# Fitting an antibody to an acidic, partly hydrophobic surface

The site studied here, on an addiction module antidote protein from Bdellovibrionales, poses two chemical problems at once. Its helices expose aromatic and aliphatic side chains that a binder can cover, but among them and in a connecting loop lie carboxylates, which are costly to take out of water without polar partners.

The target sequence is: MEQNKATKSYREGLIDRLRVSEELQLEHLSSALEDDMPDVFLLALRDVVEARGLARFAEEADLNREHLYRILSKDGNPKLDSFFKILKALGFSLSLKKAA

The starting antibody Fv is: VH: QVQLVQSGSELKKPGASVKVSCKASGYTFDVQPINWVRQAPGQGLEWMGWIYVPHDYITYAQGFTGRFVFSLDTSVSTAYLQISSLKAEDTAVYYCARRDYYLDSSSGELKSKDVWGQGTTVTVSS VL: DIQMTQSPSTLSASVGDRVTITCRASQSISYKLAWYQQKPGKAPKLLIYKASNLESGVPSRFSGSGSGTEFTLTISSLQPDDFATYYCQQTGNRPYTFGQGTKLEIK

All structures, and every shift in binding, come from computational prediction and have not been checked by experiment. Residues are numbered sequentially along each chain, not by an antibody scheme.

## Heavy-chain V31Y+L103Y

With V31Y+L103Y, predicted binding is weaker than for the starting design. In CDR-H1, Tyr31 reaches the target's Leu14 and Leu24, where valine only grazes the surface. In CDR-H3, however, Leu103 lies against target Leu26 and Glu27 and hydrogen-bonds to Glu27 through its backbone, and tyrosine keeps little of this. That loss may outweigh the gain, though the changes are not tested separately.

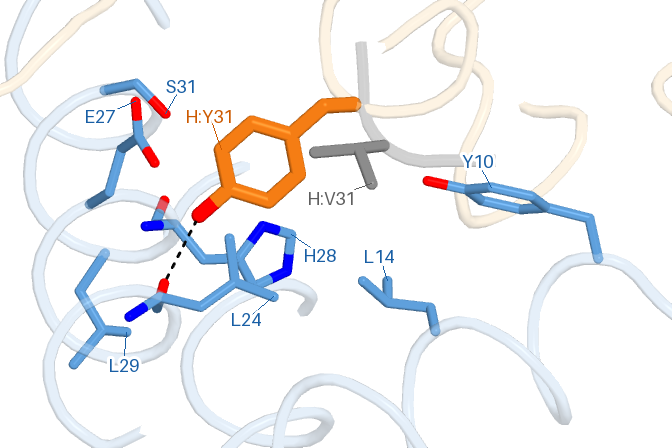
Heavy-chain V31Y, with the old side chain gray, the new one orange, and target residues including Tyr10, Leu14 and Leu24 blue. Throughout, dashed lines are the polar contacts of just the one model drawn; the text goes by what most predictions agree on, which may be fewer bonds.

## Heavy-chain Y102S

Y102S is predicted to be harmless but no improvement, so it is not kept. Either side chain at this CDR-H3 position only brushes target Glu27, suggesting that the ring contributes little.

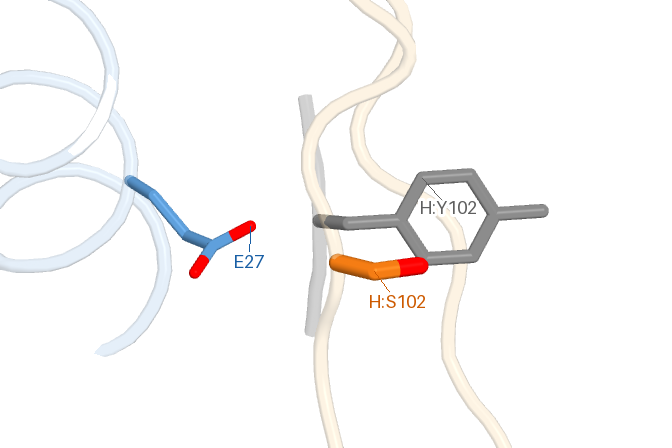
Heavy-chain Y102S beside target Glu27.

## Heavy-chain V31L+H55Y

The V31L+H55Y mutant is expected to be a weaker binder. Heavy-chain Leu31 gains contact with target His28, while Tyr55 in CDR-H2 keeps histidine's contacts with target Arg11, Leu43 and Asp47 and adds a hydrogen bond to Arg11. Elsewhere, heavy-chain Pro54 and Leu103 lose their packing against target Tyr10 and Leu26, respectively. The larger side chains may improve their own contacts at the expense of the overall fit.

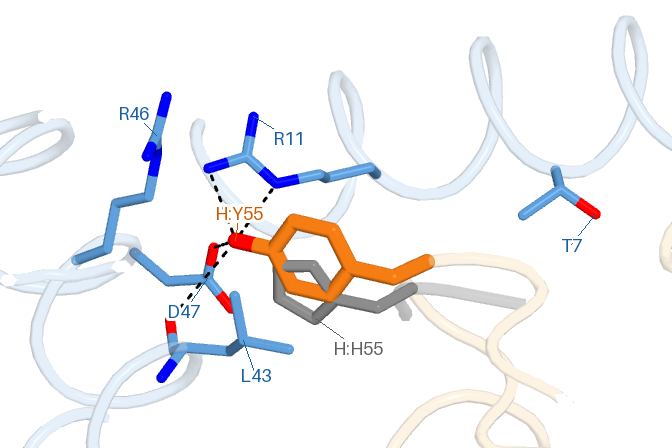
Heavy-chain H55Y near target Arg11, Leu43 and Asp47.

## Heavy-chain Y52D+Y102A

Y52D+Y102A is predicted to be very harmful. The complex cannot be modelled reliably, so there are no new contacts to read. In the starting design, Tyr52 of CDR-H2 covers target Val40 and Leu43. Putting a charge against this hydrophobic patch is the likelier problem, since heavy-chain position 102 tolerates serine.

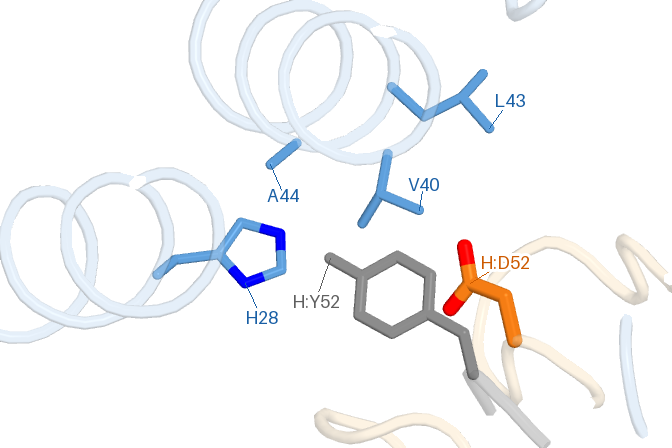
Heavy-chain Y52D with target His28, Val40, Leu43 and Ala44.

## Heavy-chain Y57L+L110S

Predicted binding weakens with Y57L+L110S. Tyr57 in CDR-H2 hydrogen-bonds to target Asp39 and rests against it, Leu43 and Lys74, all of which leucine scarcely reaches. Leu110 in CDR-H3 covers target Ser30 and Glu34, whereas serine makes no lasting contact. Either loss could be responsible.

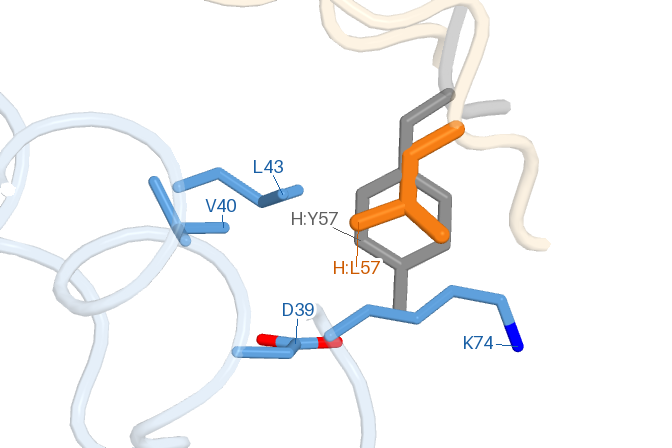
Heavy-chain Y57L with target Asp39, Val40, Leu43 and Lys74.

## Heavy-chain T28L

T28L is expected to give a weaker binder. Neither residue at this CDR-H1 position holds a contact with the target. Light-chain Lys32 loses a hydrogen bond to the backbone of target Glu34, but the contacts offer no clear link between that and the change.

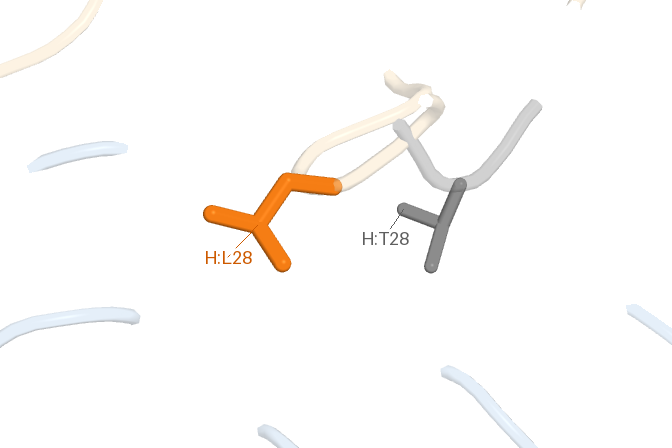
Heavy-chain T28L, with the old binder laid onto the new pose and no target residue close enough to draw.

## Heavy-chain L110I

L110I is predicted to be harmful. Leucine's packing against target Ser30 and Glu34 shrinks to a glancing contact with Ser30. Heavy-chain Leu103, in the same loop, also loses its contact with target Leu26 and its backbone hydrogen bond to Glu27. Isoleucine is the same size as leucine but branches nearer the backbone, so shape appears to matter here.

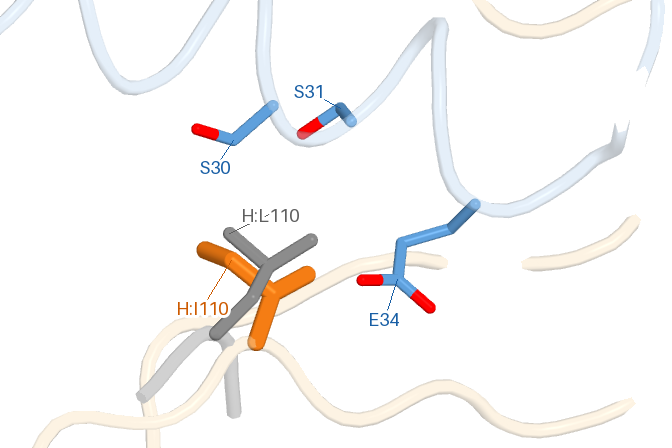
Heavy-chain L110I beside target Ser30, Ser31 and Glu34.

## Light-chain K50E

With K50E, predicted binding is weaker. Lys50 in CDR-L2 forms a salt bridge with target Glu34, and glutamate replaces that pairing with two neighboring negative charges, a likely source of the penalty. Light-chain Lys32 switches its salt bridge from target Asp36 to Glu34, apparently without making up the loss.

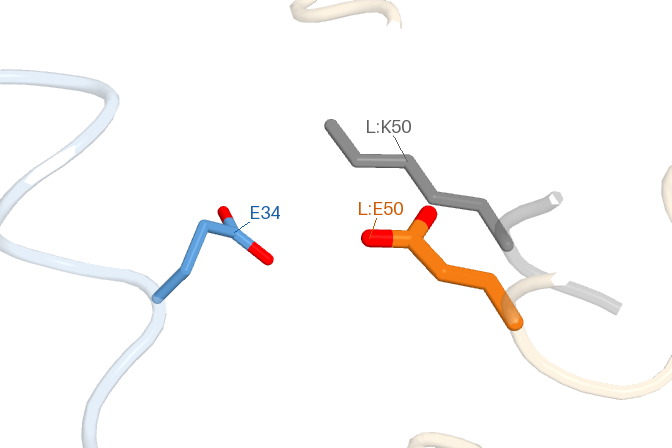
Light-chain K50E beside target Glu34.

## Heavy-chain Y52W + light-chain N93T

The Y52W+N93T mutant is expected to be a stronger binder and replaces the starting design as the best design so far. Heavy-chain Trp52 covers target Val40 and Leu43 as tyrosine does, but with a broader ring system. In CDR-L3, Thr93 hydrogen-bonds to target Asp36, which asparagine only skims. Both changes suit their surroundings, and this comparison cannot divide the credit.

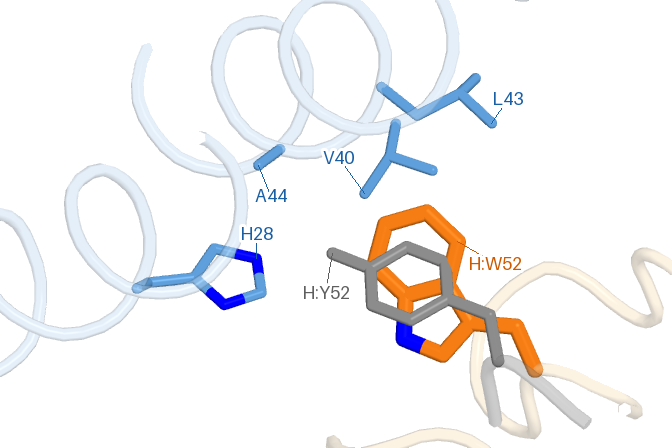
Heavy-chain Y52W with target His28, Val40, Leu43 and Ala44.

## Heavy-chain Y57N+L103I

Adding Y57N+L103I is predicted to be harmful, and neither change is kept. Heavy-chain Asn57 lacks tyrosine's hydrogen bond to target Asp39 and most of its packing. Heavy-chain Ile103 preserves the contacts with target Glu27 but not Leu26. Both positions cover less of the target, which plausibly explains the result.

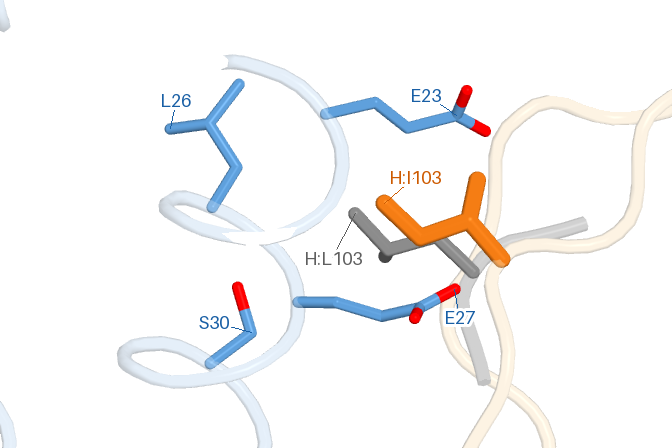
Heavy-chain L103I near target Glu23, Leu26, Glu27 and Ser30.

## Heavy-chain P33I+Y57L

Predicted binding is stronger with P33I+Y57L, and both changes are carried forward. The contacts explain little. Position 33 in CDR-H1 has no persistent target contact before or after, and heavy-chain Leu57 again gives up the hydrogen bond to target Asp39, although heavy-chain His55 regains packing against target Asp47.

Replacing proline might let the loop settle differently. Y57L appears in both a losing and a winning mutant, which shows why a pair's outcome cannot be assigned to one member.

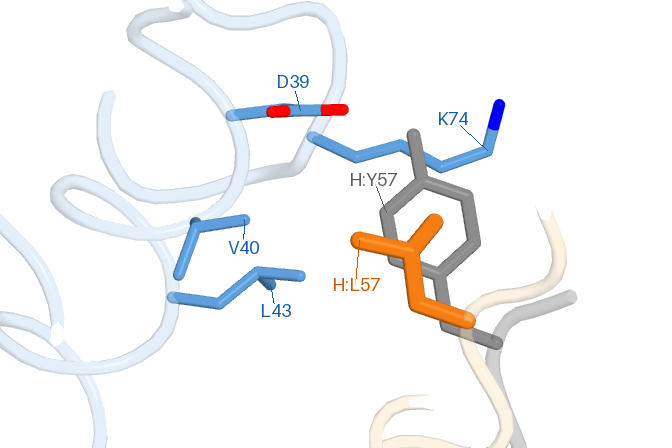
Heavy-chain Y57L near target Asp39, Val40, Leu43 and Lys74.

## Light-chain T91D

T91D is predicted to be helpful and joins the best design so far. Both residues at this CDR-L3 position make only marginal contact with target Glu34, but light-chain Lys32 now packs against its salt-bridge partner, target Asp36. An added carboxylate is a surprising benefit near an acidic surface. It may help position the lysine, though the contacts do not establish this.

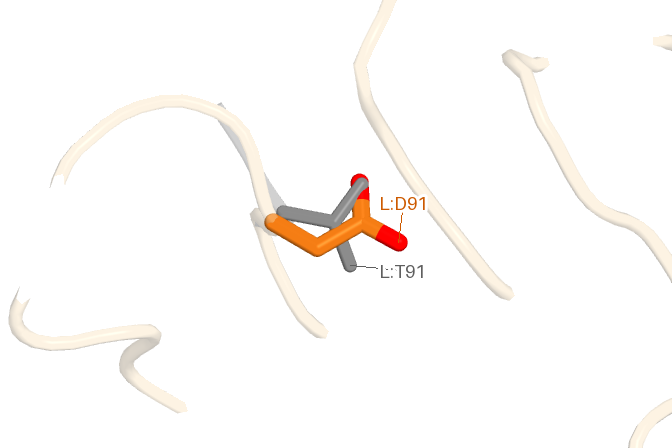
Light-chain T91D, with no target residue close enough to draw.

## Heavy-chain H55F+Y102F

H55F+Y102F makes predicted binding much weaker. Heavy-chain Phe55 still lies against target Leu43 and Asp47, but it cannot supply histidine's hydrogen bond to Asp47, and it loses contact with target Arg11. Heavy-chain position 102 remains peripheral. Suspicion therefore falls on H55F, since covering a carboxylate without giving it a partner is usually costly.

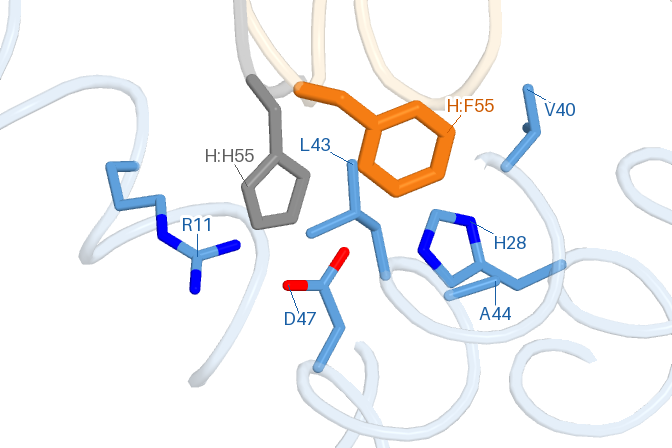
Heavy-chain H55F with target residues including Arg11, Leu43 and Asp47.

## Heavy-chain L57G + light-chain D91Q

The L57G+D91Q mutant is expected to be a far weaker binder, and no dependable binding geometry emerges. Neither replaced residue touches the target much, so the cause may be indirect. Glycine could loosen CDR-H2, or glutamine could remove a charge that organizes the light chain.

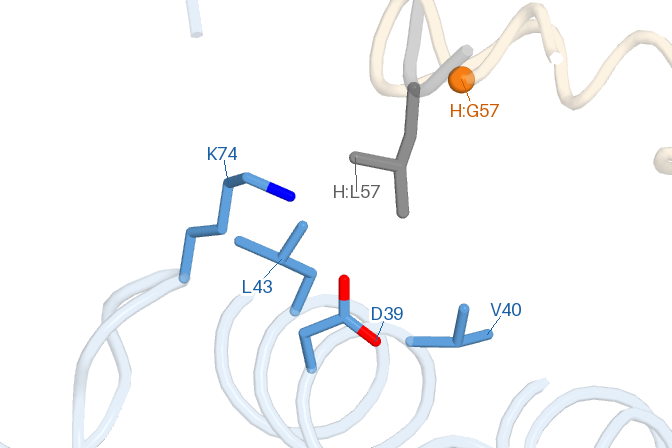
Heavy-chain L57G with target Asp39, Val40, Leu43 and Lys74.

## Heavy-chain W52Y + light-chain S30D

Predicted binding is about the same with W52Y+S30D, so the pair is not adopted. Heavy-chain Trp52 by now covers target Val40, Leu43 and Ala44, while tyrosine retains only Val40. In CDR-L1, Asp30 turns serine's faint contact with target Ala99 into packing and hydrogen-bonds to the backbone of Ala100. A loss and a gain may be cancelling.

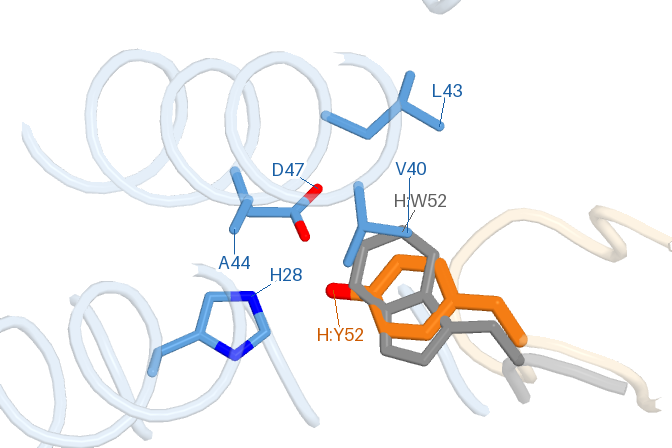
Heavy-chain W52Y near target Val40, Leu43 and Ala44.

## Heavy-chain L57H + light-chain T93R

L57H+T93R is predicted to be harmful and is not kept. Heavy-chain His57 makes a hydrogen bond to target Asp39 that leucine cannot. Light-chain Arg93, however, gives up threonine's hydrogen bond to target Asp36 and lies against Met37, forming no salt bridge. This exchange may be the cost: a positive charge near an acidic loop still needs the geometry to pair with it.

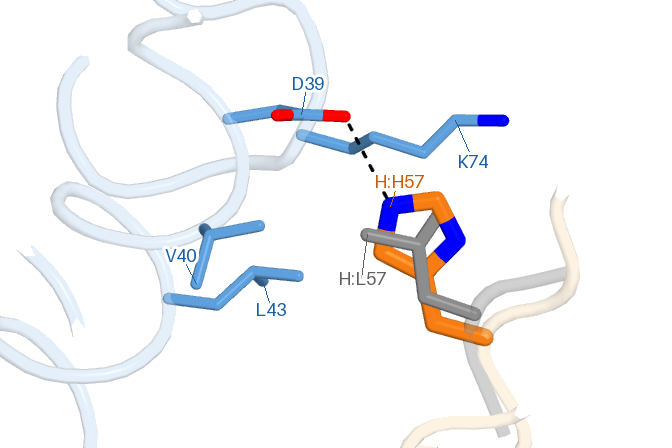
Heavy-chain L57H with target Asp39, Val40, Leu43 and Lys74.

## Heavy-chain P33I+Y52W+Y57L + light-chain T91D+N93T

The best design overall carries these five changes. Its predicted binding is much stronger than that of the starting design, and its interface is modelled with confidence.

Its sequence is: VH: QVQLVQSGSELKKPGASVKVSCKASGYTFDVQIINWVRQAPGQGLEWMGWIWVPHDLITYAQGFTGRFVFSLDTSVSTAYLQISSLKAEDTAVYYCARRDYYLDSSSGELKSKDVWGQGTTVTVSS VL: DIQMTQSPSTLSASVGDRVTITCRASQSISYKLAWYQQKPGKAPKLLIYKASNLESGVPSRFSGSGSGTEFTLTISSLQPDDFATYYCQQDGTRPYTFGQGTKLEIK

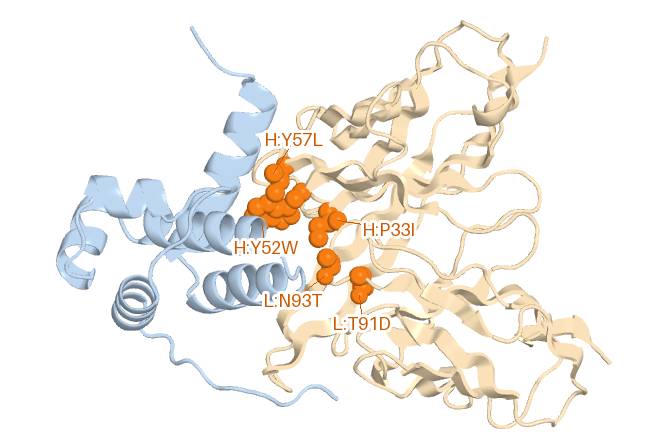
The whole final complex, with the target pale blue, the binder pale orange, and side chains that differ from the start as orange spheres.

## What this target wants from a binder

On the helices, the predictions favor hydrophobic side chains of the appropriate shape. Heavy-chain Trp50 and Trp52 cover target Val40, with Trp52 extending to Leu43 and Ala44, though tyrosine is also workable at position 52. Heavy-chain Phe29, Val53, Pro54 and framework Thr74 surround target Tyr10. In CDR-H3, leucine is favored at positions 103 and 110, while position 102 can do without its ring. At heavy-chain position 55, histidine combines packing with a hydrogen bond to target Asp47, and both mutants with a larger ring there fare worse.

Along the acidic stretch, the predictions favor well-placed cations and hydrogen-bond donors. Light-chain Lys50 pairs with target Glu34, light-chain Lys32 and Thr93 with target Asp36, and light-chain Arg94 with target Asp35 and Asp39. Light-chain Gly92 and Tyr96 add further hydrogen bonds. Aspartate is favored at light-chain position 91 despite making little direct contact.

The predictions argue against an acid at light-chain position 50 and isoleucine at heavy-chain position 110. Less certainly, because the evidence comes from paired changes, they also disfavor aspartate at heavy-chain position 52, glycine at heavy-chain position 57, and glutamine and arginine at light-chain positions 91 and 93, respectively.